User: What chemical problem does this site on the Brevundimonas PqqD family protein pose for a nanobody?

Target: MNVSETFVADPEVVASEVDGGAALLDLRSSQYYGLNPVGAFVWDQIQTPKTLDALASAVADAFDVGVSDCRADIARLLEDFASAGVVQRHA

Starting nanobody: EVQLQASGGGLVQPGGSLRLSCAASGISIGLSDMSWYRQAPGKQREVVATIYSNGRTDYQDSVEGRFTISRDMAKNTVYLQMNSLKPEDTAVYFCNAYLPFAGGGEYWGQGTQVTVSS

Computed backbone of the complex, before any changes:
């Protein structure tokens, strides 16, 4: 994952808020996915294209964690989103 | 290589207290939903307490008011303070981390035995 790569929510995935988290529905596959509060926050951020570092900084600020401490967690989250096909990646 | 290491179990008399610890590595506990589960002999594993990534907590009815889940972000450790222990609290207690995206899954620690006996 390079520093300038961006991630954006796939337009065929719809989300509903659920008590601080979210539920995603991929309209192409009819798959449902749950998100906790951090996942839901990241999902809201990637309604427009974002880099890993921008997302890690936003999460660190919103959830009072160190940015270097959470960067790997957010990278894992973005890779899991990509593996599930719910985001688009652009180099 | 997410690892959750639970400790702090033991033998205690009714009315006593114990504090369980779950030291995490490979994840930031502040980003996951962290839970304690327990399993008594011959019973299904059940959730006891959860601390969500936004800091909210939930408790099983039978432990609410007696157990407190908390976390120390600097030590990347989750705690379960168990007060007013009863024989029915006897079980193996497990730490669980549920990742921000369900498609990424969850992780379990090894259990720690809590025995409450007169």
């Amino acid at each position: 994952m390079n520093v300038s790569e961006t991630f954006v929510a796939d337009p065929e995935v719809v989300a509903s808020e659920v008590d601080g988290g979210a539920a995603l529905l991929d309209l192409r596959s009819s798959q449902y996915y749950g998100l906790n509060p951090v996942g839901a926050f990241v999902w809201d951020q990637i309604q427009t294209p974002k880099t890993l570092d921008a997302l890690a900084s936003a999460v660190a600020d919103a959830f009072d964690v160190g940015v270097s401490d959470c960067r790997a967690d957010i990278a894992r989250l973005l890779e899991d989103f990509a593996s599930a096909g719910v985001v688009q990646r652009h180099a | 290589e997410v690892q959750l290491q639970a400790s702090g179990g033991g033998l205690v008399q009714p009315g006593g207290s114990l504090r369980l610890s779950c030291a995490a590595s490979g994840i930031s506990i502040g980003l996951s939903d962290m839970s304690w589960y327990r399993q008594a002999p011959g019973k299904q594993r059940e959730v006891v307490a959860t601390i969500y990534s936004n800091g909210r907590t939930d408790y099983q009815d039978s432990v609410e008011g007696r157990f407190t889940i908390s976390r120390d972000m600097a030590k990347n450790t989750v705690y379960l303070q168990m007060n007013s222990l009863k024989p029915e609290d006897t079980a193996v207690y497990f730490c669980n981390a549920y990742l921000p995206f369900a498609g990424g899954g969850e992780y379990w620690g090894q259990g720690t035995q809590v025995t409450v006996s007169s």

Reply: It mixes an exposed strand, greasy helical surfaces and charged side chains, so a binder must cover hydrophobic groups while satisfying polar ones. All structures and outcomes here are computed, with no experiment behind them. Nanobody numbering is sequential, and the template is the best design so far.

User: Does S28A, in CDR1, compromise predicted recognition of the target?

Reply: Yes, severely. Serine hydrogen-bonds to target D73 and the backbone of D69. Alanine keeps only a backbone bond to D73, so the missing hydroxyl probably explains the loss.

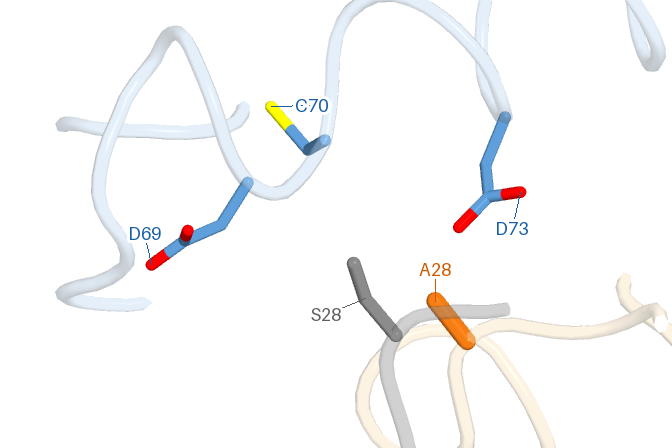
S28A beside target D69, C70 and D73, with the old side chain gray, the new one orange and target residues blue. These views use one predicted model apiece and draw its polar contacts as dashes; the text follows the consensus of the predictions, so the two can differ.

User: Does A102S, in CDR3, leave the target bound more firmly in the model?

Reply: Yes, more firmly, and it joins the template. Serine keeps alanine's backbone pairing with target G34 and adds another hydrogen bond to that backbone. A small hydroxyl seems to suit the exposed strand.

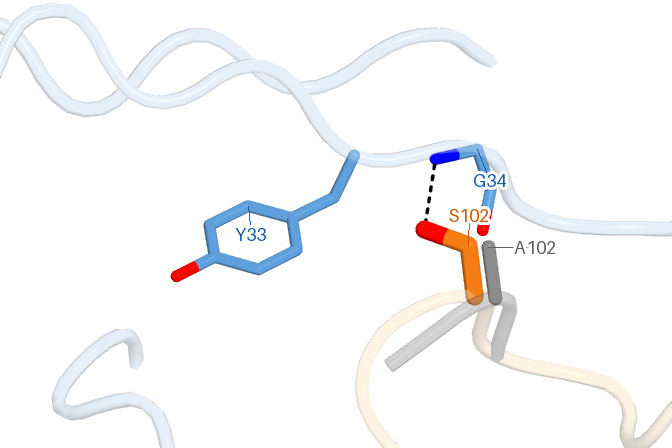
A102S beside target Y33 and G34.

User: Is the CDR3 variant P100N a stronger or weaker predicted binder?

Reply: Far weaker. Proline pairs backbones with target N36 and packs against N36 and L77. With asparagine, no reliable binding arrangement emerges, perhaps because the loop loses rigidity.

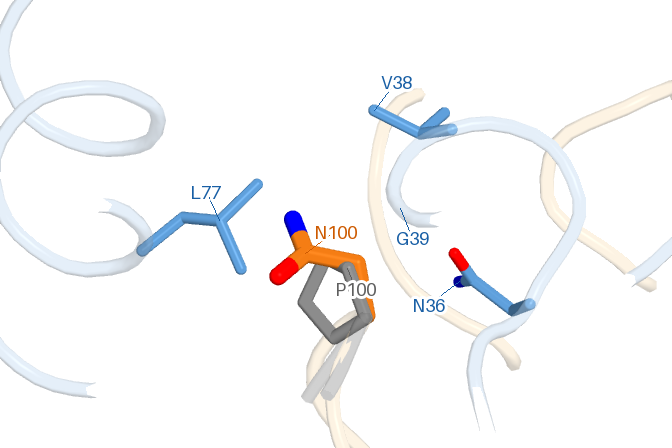
P100N beside target N36, V38, G39 and L77.

User: Does R56Y, in CDR2, weaken or strengthen predicted binding?

Reply: Neither, so the template stands. Arginine forms a salt bridge with target D19, while tyrosine finds no lasting partner. The bridge appears dispensable, as exposed ion pairs often are.

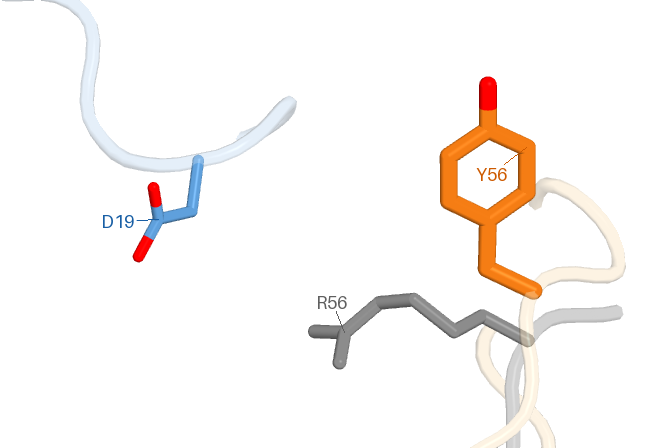
R56Y beside target D19.

User: Does P100I compromise recognition in the model?

Reply: Yes, badly. Isoleucine keeps proline's contacts and also reaches target V38, though the D19 salt bridge and binder D33's packing on target N36 disappear. Hydrophobicity alone apparently cannot replace the ring.

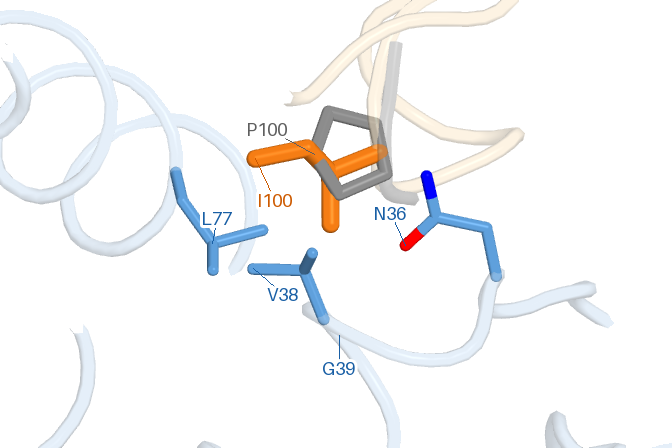
P100I beside target N36, V38, G39 and L77.

User: Is the target expected to be held more firmly with Y107I, in CDR3?

Reply: No, about as firmly, and the swap is dropped. Neither side chain contacts the target steadily, which may explain the indifference despite some contacts shifting elsewhere.

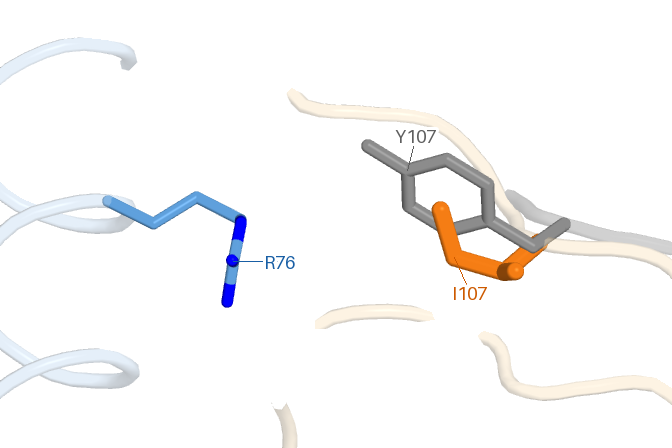
Y107I with target R76.

User: Is P100T modelled as stronger or weaker than the template?

Reply: Much weaker. Like isoleucine, threonine retains the contacts with target N36 and L77 and adds V38. Those contacts don't explain the drop, but all three replacements lack proline's backbone constraint.

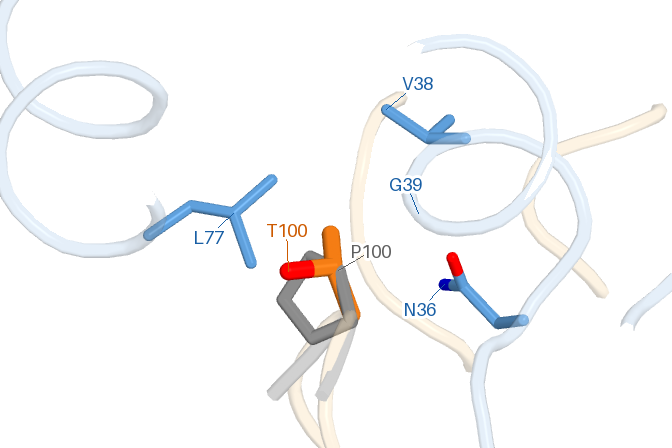
P100T beside target N36, V38, G39 and L77.

User: Does L99K/P100N weaken or strengthen computed binding?

Reply: It weakens it greatly. Leucine only grazes target R76 and D80 while proline grips N36 and L77, and the variant has no trustworthy docked position. P100N does that alone, so lysine's effect is unknown.

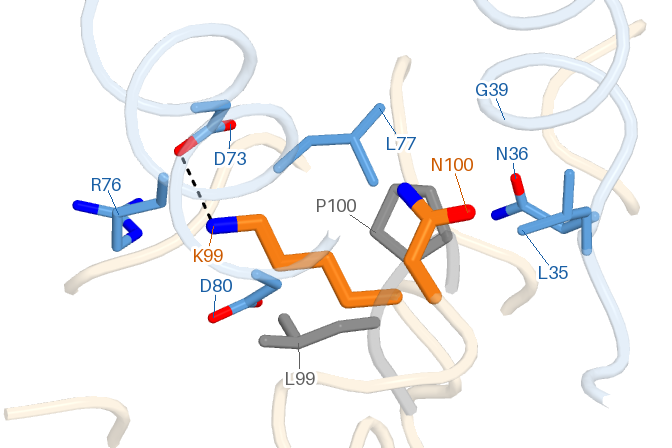
L99K/P100N beside target L35, N36, G39, D73, R76, L77 and D80.

User: Does S53L/G103A, spanning CDR2 and CDR3, compromise predicted recognition?

Reply: No, it is about unchanged, and the template stays. Leucine extends serine's packing on target V38 to P37 and F63, and alanine rests on target Y33, which glycine only brushes. Binder D33 loses its hold on target N36, possibly offsetting those gains.

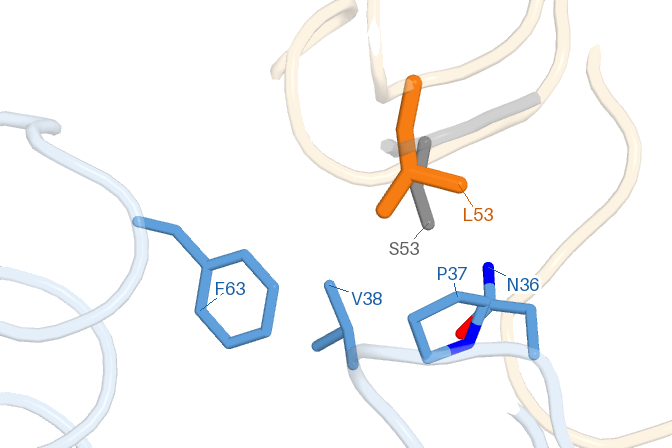
S53L beside target N36, P37, V38 and F63.

User: Does F101V, in CDR3, give a firmer hold in the model?

Reply: No, a far looser one. Phenylalanine nestles among target Y33, L35, L77, D80, F81 and A84. Valine yields no dependable complex, probably being too short to fill this largely hydrophobic pocket.

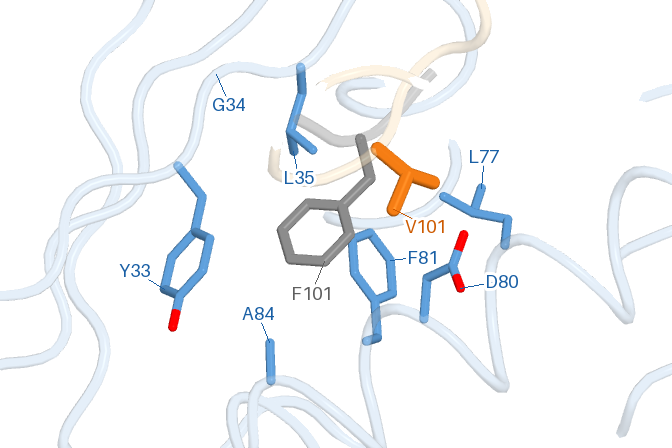
F101V beside target Y33, G34, L35, L77, D80, F81 and A84.

User: Is S28T/S102D predicted to bind more strongly or more weakly?

Reply: More strongly, and both swaps enter the template. Threonine preserves the hydrogen bonds to target D69 and D73. Aspartate keeps those to G34 and adds packing on target Y33. Elsewhere, binder L31 gains target V59 while binder D33 and N54 lose contacts. Neither swap can be credited alone.

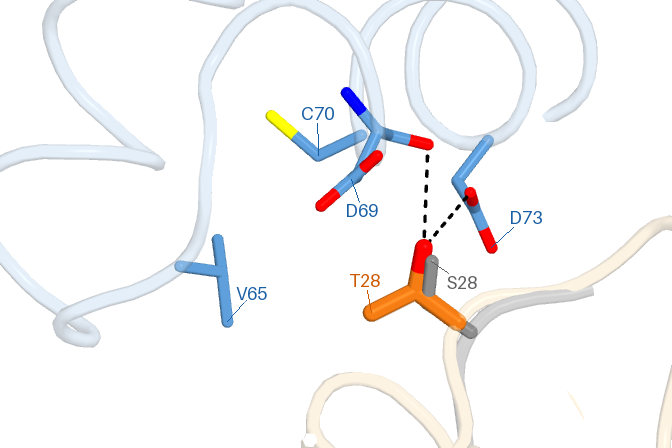
S28T beside target V65, D69, C70 and D73.

User: Does S32L/D33H/G104H, across CDR1 and CDR3, weaken or strengthen modelled binding?

Reply: It weakens it sharply. Binder S32 and D33 only skim target N36, and G104 skims target D80. The variant has no convincing placement. Three larger side chains may crowd the interface, but the culprit is unclear.

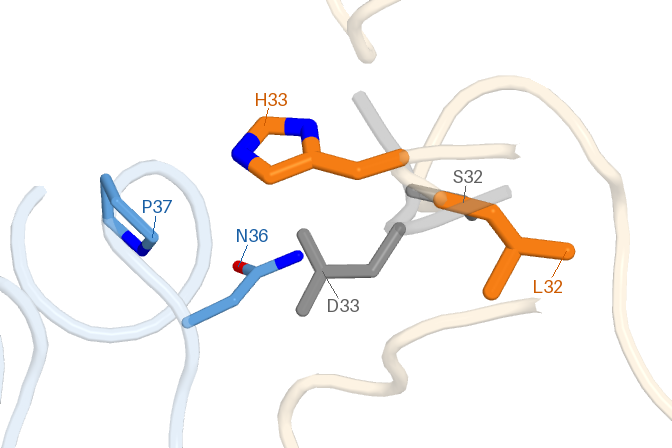
S32L/D33H beside target N36 and P37.

User: Does L31V/N54D/D102S compromise computed recognition?

Reply: No, recognition improves, making this the template. Valine keeps leucine's contacts with target N36, V38 and D73 but gives up V59, V65 and C70. Aspartate packs on target P37, where asparagine has no steady contact, and serine keeps the G34 bonds while releasing target Y33. Binder D33 and S53 gain hydrogen bonds to target N36, so better polar pairing may outweigh the lost packing, though no swap is isolated.

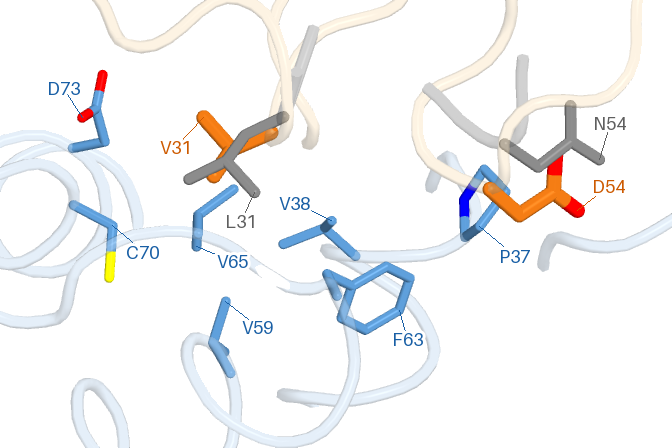
L31V/N54D beside target P37, V38, V59, F63, V65, C70 and D73.

User: Does I27F/S32R/S53V, across CDR1 and CDR2, make for a firmer predicted grip?

Reply: No, a much poorer one. Phenylalanine, like isoleucine, hardly meets the target. Arginine, replacing a marginal serine, forms a salt bridge with target D73 but sits near the positive R76. Valine reaches target F63 but forfeits serine's hydrogen bonds to N36 and V38. Binder T28 also loses hydrogen bonds, so blame cannot be assigned.

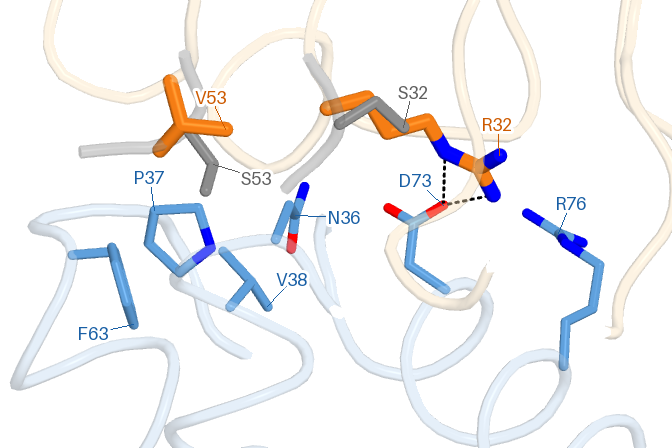
S32R/S53V beside target N36, P37, V38, F63, D73 and R76.

User: Is S53Y stronger or weaker by prediction?

Reply: Far weaker. Tyrosine packs on target P37, V38 and F63 but loses serine's two hydrogen bonds, and binder D33 loses its bond to target N36. Leucine is tolerated, alongside G103A, in an earlier template where serine only packs, so the cost may reflect both the ring's bulk and the bonds now at stake.

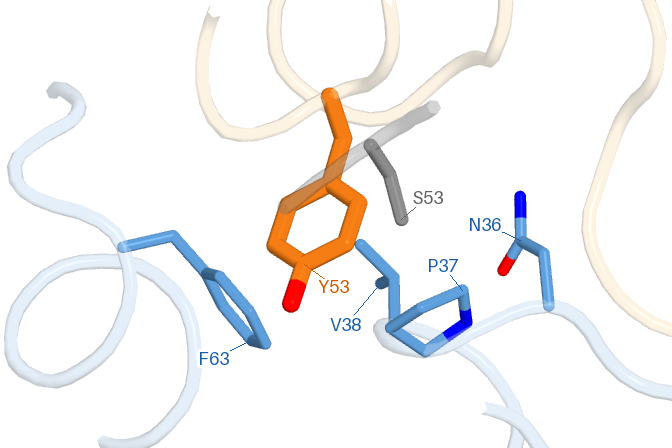
S53Y beside target N36, P37, V38 and F63.

User: Does G30R/Y98K/F101Y, across CDR1 and CDR3, weaken or strengthen expected binding?

Reply: It weakens it greatly. Arginine packs on target F63 and V65 and bonds to the F63 backbone, where glycine makes little contact. Position 98 only brushes target N36 either way. Tyrosine occupies phenylalanine's pocket but loses target A84, and binder S53 loses contacts too. Burying a hydroxyl could be costly, but the swaps cannot be separated.

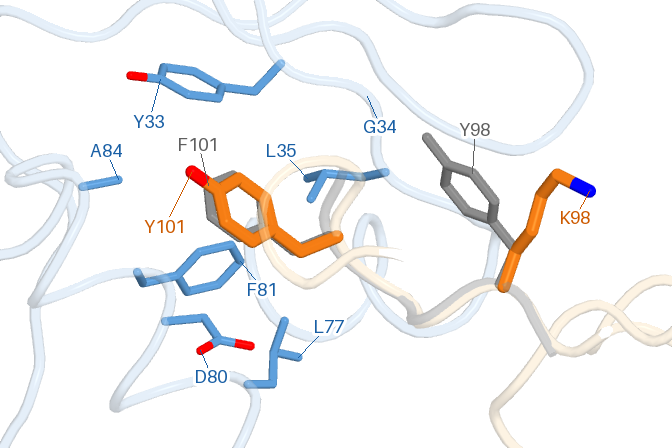
Y98K/F101Y beside target Y33, G34, L35, L77, D80, F81 and A84.

User: Which design is best overall?

Reply: The one carrying S28T/L31V/N54D/A102S, predicted to bind far better than the start, with a confidently modelled interface.

Final nanobody: EVQLQASGGGLVQPGGSLRLSCAASGITIGVSDMSWYRQAPGKQREVVATIYSDGRTDYQDSVEGRFTISRDMAKNTVYLQMNSLKPEDTAVYFCNAYLPFSGGGEYWGQGTQVTVSS

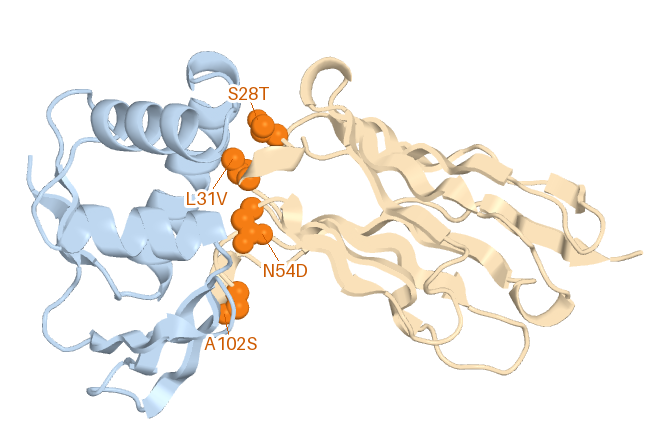
The final complex, with the target pale blue, the binder pale orange and side chains differing from the start as orange spheres.

User: What does this target want from a binder?

Reply: In CDR3, the predictions favor proline at 100, pairing with target N36, and phenylalanine at 101, filling the pocket around target L35, L77 and F81. A small polar side chain at 102 suits the backbone of target G34.

In CDR1, they favor a hydroxyl at 28 for target D69 and D73. The best design also has a compact hydrophobe at 31 against target V38, plus binder D33 and S53 hydrogen-bonding to target N36. Binder positions 56 and 107 appear more permissive.

They argue against replacing the proline, shrinking the phenylalanine, removing the hydroxyl at 28 or placing tyrosine at 53. Extra packing alone is no guarantee of better predicted binding.